# Side-chain mutations in a minibinder against ParB

The target was chromosome partitioning protein ParB from Alphaproteobacteria.

Target sequence: MANGKATKALASANHPSVEKLETLNFKVPVDFKKAFKGYAVAQGMTMVDLLREGFELSKASRKS

Starting binder sequence: SPEEDRRLVRKYKRIIQGMIMEAKEAYKRSPDKAAMDALIRVLKATKANMEEPDDADDLINALNQVKNKTDDQKIKALIRKFIAKLRAA

Every structure and outcome here was predicted, and none came from a binding measurement.

## Alanine 35 to valine

The first design changed alanine 35 to valine, at a position in the binder's second helix that had no lasting contact with the target. The mutation was computed to be favorable, and this design became the parent, the best sequence so far and the basis for the next mutation. Val35 made no lasting contact either, so the interface did not explain the gain.

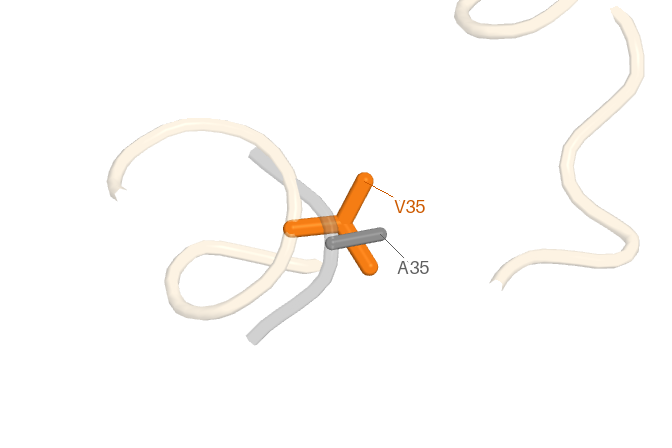
Alanine 35 to valine, with the old side chain gray and the new one orange; target residues, blue in close-ups, are too distant to appear here. Throughout, dashed lines are the polar contacts of just the one model drawn; only those that persist from model to model count as bonds in the text.

## Glutamate 51 to lysine

Glu51, in a binder loop, formed salt bridges with the target's Lys33 and Lys37. Mutating it to lysine was computed to be strongly unfavorable, and the parent was kept. The design had no reliable binding pose, probably because the reversed charge turned attraction to two lysines into repulsion.

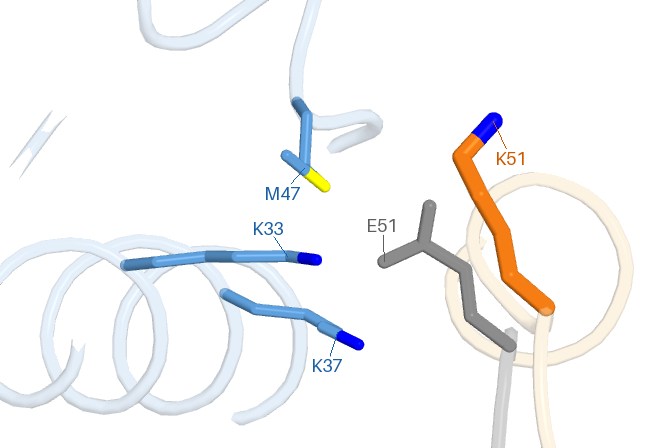
Glutamate 51 to lysine, with target Lys33, Lys37 and Met47.

## Threonine 46 to valine

In the binder's second helix, Thr46 only grazed target Val41. A valine in its place was computed to be unfavorable and was dropped. The complex could not be modelled with confidence. Valine is about the size of threonine, with a methyl replacing the hydroxyl, and so faint a contact gave no clear reason for the loss.

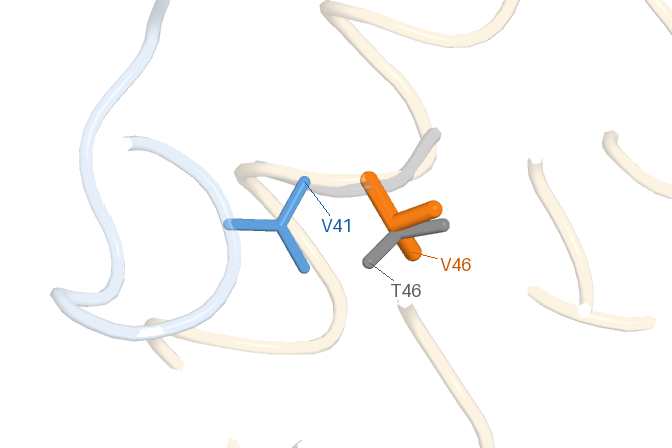
Threonine 46 to valine, beside target Val41.

## Glutamate 51 to aspartate

Mutating glutamate 51 to aspartate shortened the binder side chain that paired with target Lys33 and Lys37. The effect was computed to be neutral, so the parent stayed. Asp51 held both salt bridges, and binder Glu52 gained one with target Lys37. Negative charge seemed to matter more here than exact reach.

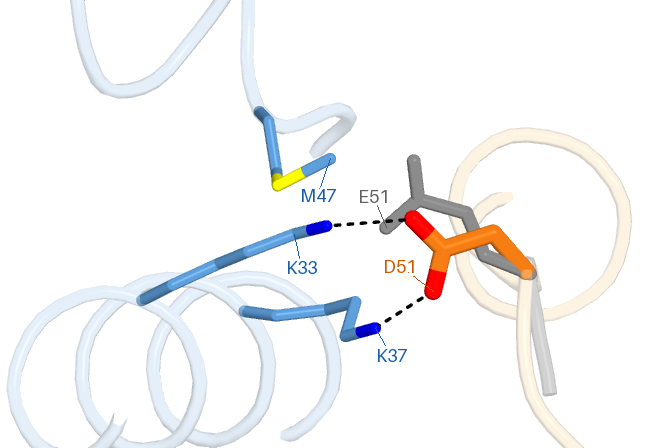
Glutamate 51 to aspartate, with target Lys33, Lys37 and Met47.

## Aspartate 55 to arginine

From the binder's third helix, Asp55 lay against target Lys37 and formed a salt bridge with it. The design with arginine here was computed to be much less favorable than the parent and was set aside. No dependable pose emerged. Arginine presumably took a charge partner away from the lysine while placing a bulky positive group beside it.

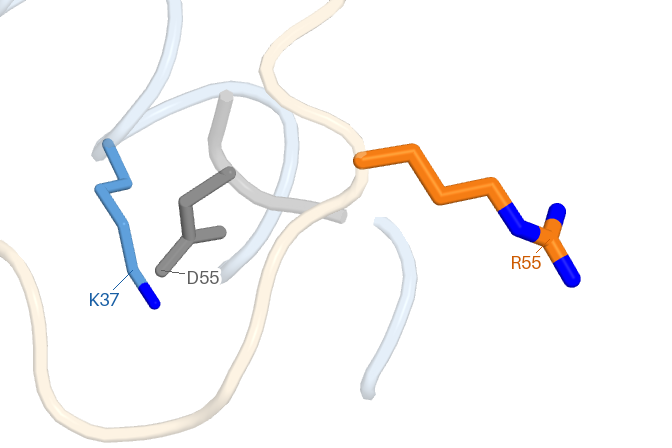
Aspartate 55 to arginine, overlaid on the parent's pose, with target Lys37.

## Valine 42 to glutamate

The binder's Val42, in the second helix, lightly touched target Val41, Ala42 and Gly44. Its mutation to glutamate was computed to be highly unfavorable and was not retained. The binder's placement became uncertain. Even a light contact can be a sheltered one, and a carboxylate facing this largely nonpolar patch would probably lose water without finding a compensating charge.

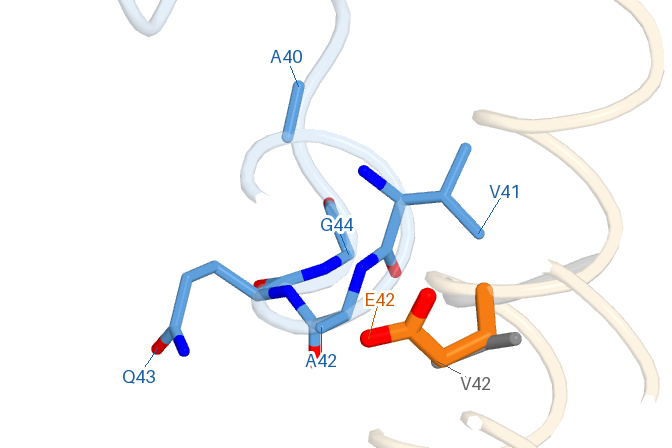
Valine 42 to glutamate, overlaid on the parent's pose, with target residues Ala40 through Gly44.

## Alanine 62 to valine

Changing alanine 62 to valine enlarged a side chain of the binder's third helix that rested on target Val41. This was computed to be unfavorable, and alanine remained. There was no trustworthy pose to inspect, but the branched side chain may have crowded a spot that a single methyl already filled. Valine also suits helices less well than alanine does.

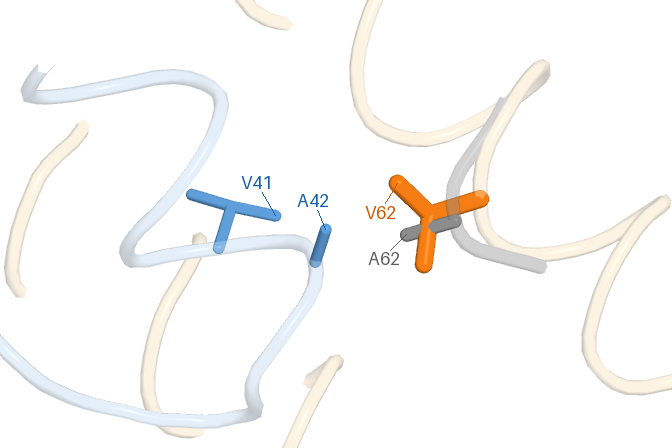
Alanine 62 to valine, with target Val41 and Ala42.

## Alanine 45 to serine

Ala45, in the binder's second helix, sat against target Gly44 and Met45. Serine at this position was computed to be strongly unfavorable, leaving the parent in place. The design could not be placed reliably on the target. Serine adds only a hydroxyl, which suggested that this snug site tolerated a polar group poorly.

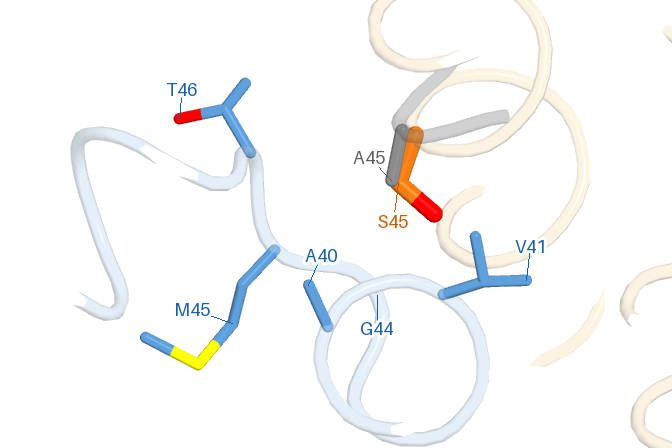
Alanine 45 to serine, with target Ala40, Val41, Gly44, Met45 and Thr46.

## Asparagine 49 to isoleucine

In the parent's second helix, Asn49 touched target Lys37, Thr46 and Met47 and hydrogen-bonded to the backbone of target Met45 and Met47. Replacing it with isoleucine was computed to be unfavorable by a wide margin, and the mutation was discarded. No convincing complex was predicted. The isoleucine side chain cannot form hydrogen bonds, so it probably left polar groups of the target backbone without a partner.

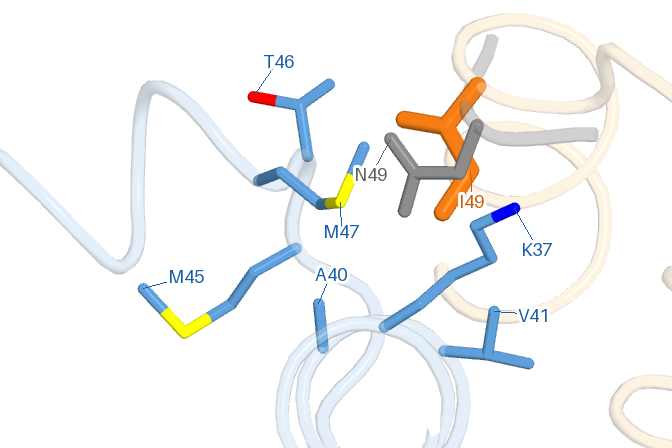
Asparagine 49 to isoleucine, with target Lys37, Val41, Met45, Thr46 and Met47.

## Glutamate 51 to glutamine

The mutation of glutamate 51 to glutamine kept the shape of the binder residue bridging target Lys33 and Lys37 but removed its charge. It was computed to be unfavorable and was not carried forward. The pose was poorly defined. The penalty was smaller than with lysine, as expected if attraction was lost without repulsion being added.

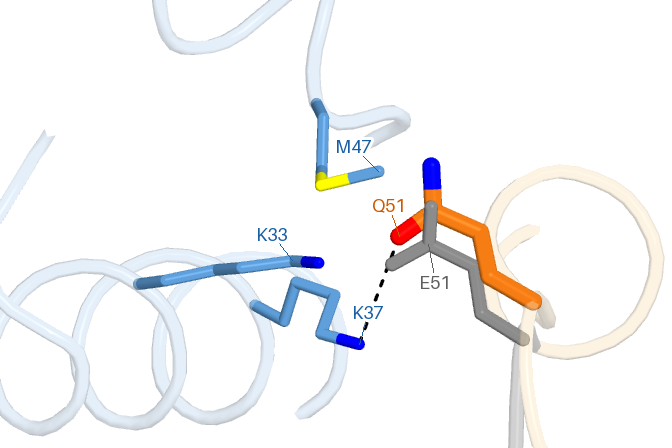
Glutamate 51 to glutamine, with target Lys33, Lys37 and Met47.

## Asparagine 49 to glutamate

Mutating asparagine 49 to glutamate put a longer, charged side chain where the binder hydrogen-bonded to the backbone of target Met45 and Met47. The design was computed to be favorable and became the parent.

Glu49 lost the bond to target Met45 but kept the one to Met47, and it touched target Val41 as well as Lys37, Thr46 and Met47. Elsewhere, binder Ala45 gained contact with target Val41, and binder Ala62 with target Ala42. The gain may have come from broader packing with a backbone hydrogen bond still in place.

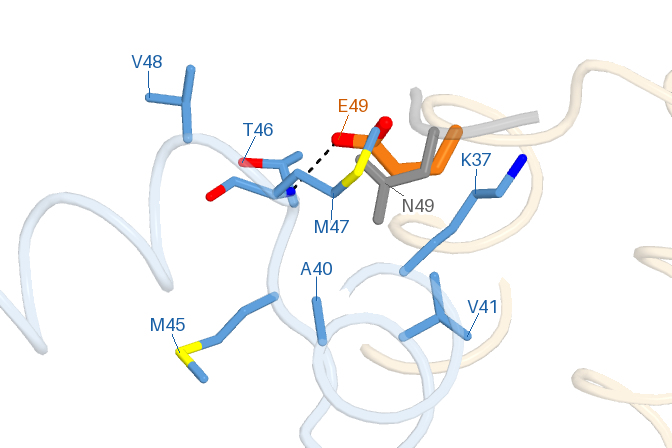
Asparagine 49 to glutamate, with target Lys37, Val41, Met45, Thr46 and Met47.

## Alanine 45 to tryptophan

Binder Ala45 now nestled against target Val41, Gly44 and Met45. Exchanging it for tryptophan was computed to be severely unfavorable, so alanine was kept. The prediction gave no reliable arrangement of the two proteins. The large indole ring most likely could not fit where the helix approached the target so closely. Together with the serine result, this pointed to a site for something both small and nonpolar.

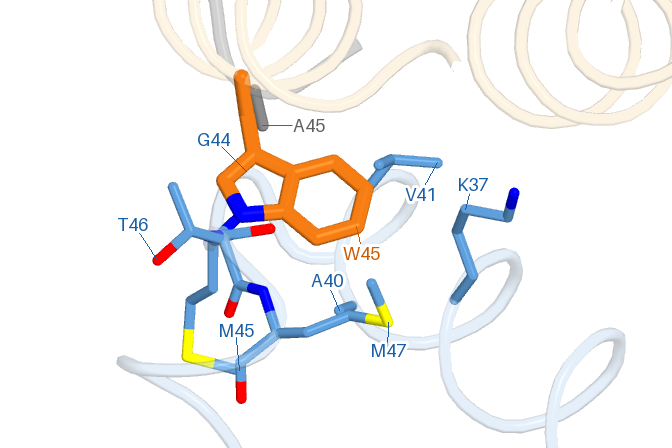
Alanine 45 to tryptophan, overlaid on the parent's pose, with target residues including Val41, Gly44 and Met45.

## Alanine 89 to valine

At the binder's C-terminus, Ala89 had no persistent contact with the target. Valine there was computed to be neither favorable nor unfavorable, and the parent was unchanged. Val89 also stayed out of the interface, which probably accounted for the lack of effect.

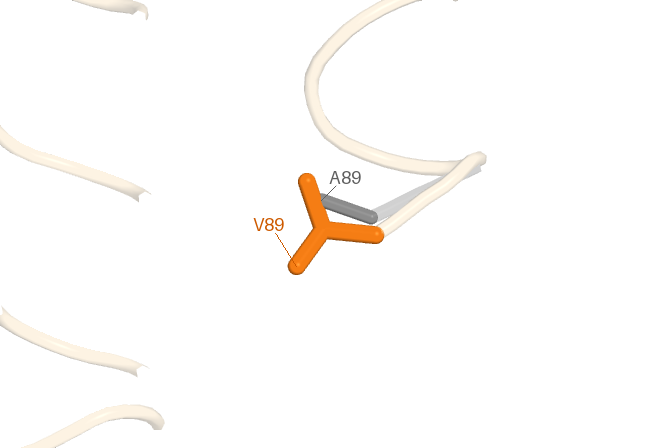
Alanine 89 to valine, with no target residue near enough to show.

## Isoleucine 83 to valine

Changing isoleucine 83 to valine trimmed one carbon from a residue in the binder's fourth helix that made no stable target contact. The design was computed to be about equal to the parent and was not adopted. Val83 likewise found no partner on the target, and the binder's fold apparently tolerated the smaller side chain.

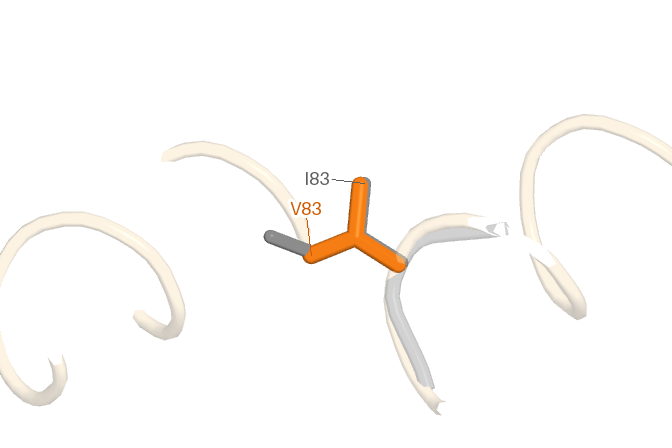
Isoleucine 83 to valine, with no target residue within drawing range.

## Alanine 38 to leucine

Ala38, in the binder's second helix, made no consistent contact with the target. Mutation to leucine was computed to be favorable, giving a new parent. Leu38 brushed target Ala42, Gln43 and Gly44, where a target helix gave way to a loop. Its longer side chain may have extended the edge of the interface, although such light contacts made this a tentative explanation.

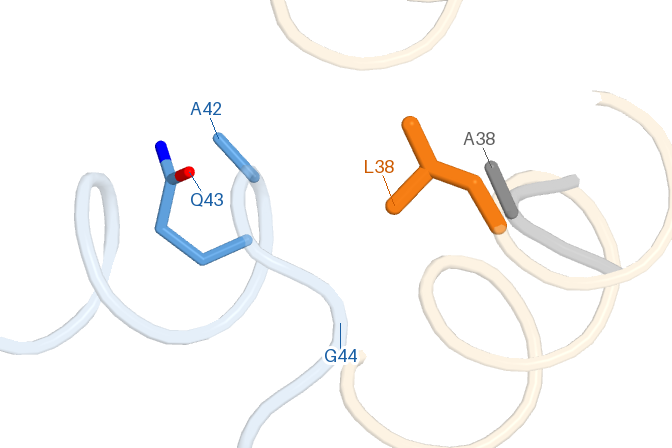
Alanine 38 to leucine, with target Ala42, Gln43 and Gly44.

## Threonine 46 to glycine and aspartate 58 to isoleucine

This design combined threonine 46 to glycine with aspartate 58 to isoleucine. Binder Thr46 had skimmed target Val41, while Asp58, in the binder's third helix, had rested on target Gly38. Together the mutations were computed to be favorable, and both passed into the parent.

Gly46 remained in marginal contact with target Val41, and Ile58 packed against target Lys37 and Val41. Binder Glu49 gained a backbone hydrogen bond to target Lys37, and binder Ala62 picked up contact with target Val41. Isoleucine plausibly suited the valine and the hydrocarbon stem of the lysine, while glycine may have allowed a closer approach. Neither mutation was tried alone, so the credit could not be divided.

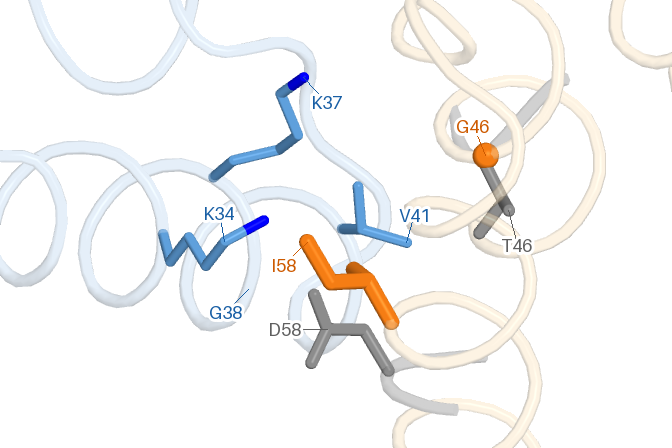
Threonine 46 to glycine and aspartate 58 to isoleucine, with target Lys34, Lys37, Gly38 and Val41.

## Glutamate 51 to isoleucine

Mutating glutamate 51 to isoleucine placed a hydrophobic residue at the binder position that paired with target Lys33 and Lys37. The change was computed to be strongly unfavorable, and the parent stood. Ile51 made no lasting target contact, and the pose shifted. Binder Ala45 lost its contact with target Val41, and binder Glu49 lost its backbone hydrogen bond to target Lys37. The salt bridges had probably helped to align the rest of the interface.

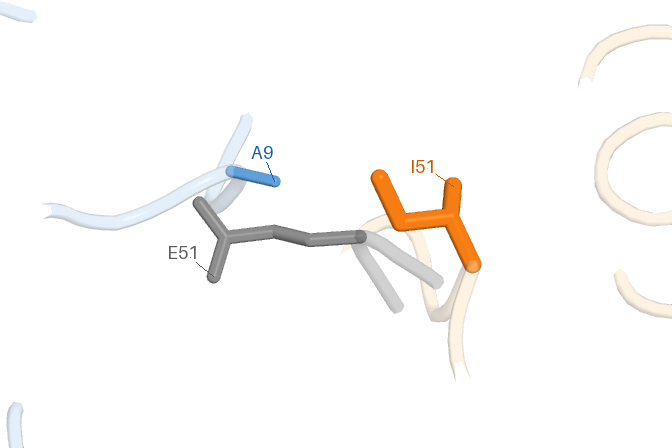
Glutamate 51 to isoleucine, with the parent overlaid on this design's pose and target Ala9 shown.

## The resulting design

The best design carried alanine 35 to valine, alanine 38 to leucine, threonine 46 to glycine, asparagine 49 to glutamate and aspartate 58 to isoleucine. It was computed to be far more favorable than the start, and its interface was predicted with confidence.

Final binder sequence: SPEEDRRLVRKYKRIIQGMIMEAKEAYKRSPDKAVMDLLIRVLKAGKAEMEEPDDADILINALNQVKNKTDDQKIKALIRKFIAKLRAA

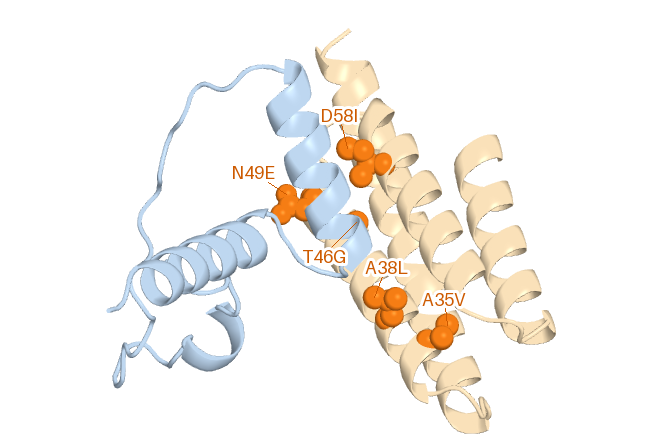
The whole final complex, with the target pale blue, the binder pale orange and side chains that differ from the start as orange spheres.

## What ParB wanted from a binder

The predictions favored negative charge opposite target Lys33 and Lys37: glutamate or aspartate at binder position 51, and aspartate at 55. Positive charge at either position was very costly, and both uncharged replacements at 51 also lost ground.

Around target Val41 and the loop that followed, they favored closely fitted nonpolar side chains on the binder: alanine at 45 and 62, valine at 42, leucine at 38, and isoleucine at 58 in combination with glycine at 46. The changes to avoid were a negative charge at 42, a hydroxyl or a large ring at 45, and branching at 62.

Binder position 49 did best with a polar side chain able to hydrogen-bond to the backbone of target Met47, with glutamate ahead of asparagine and isoleucine far behind. Binder Arg41, which was never varied, completed the predicted interface by lying against target Gly44 and hydrogen-bonding to the backbone of target Gln43.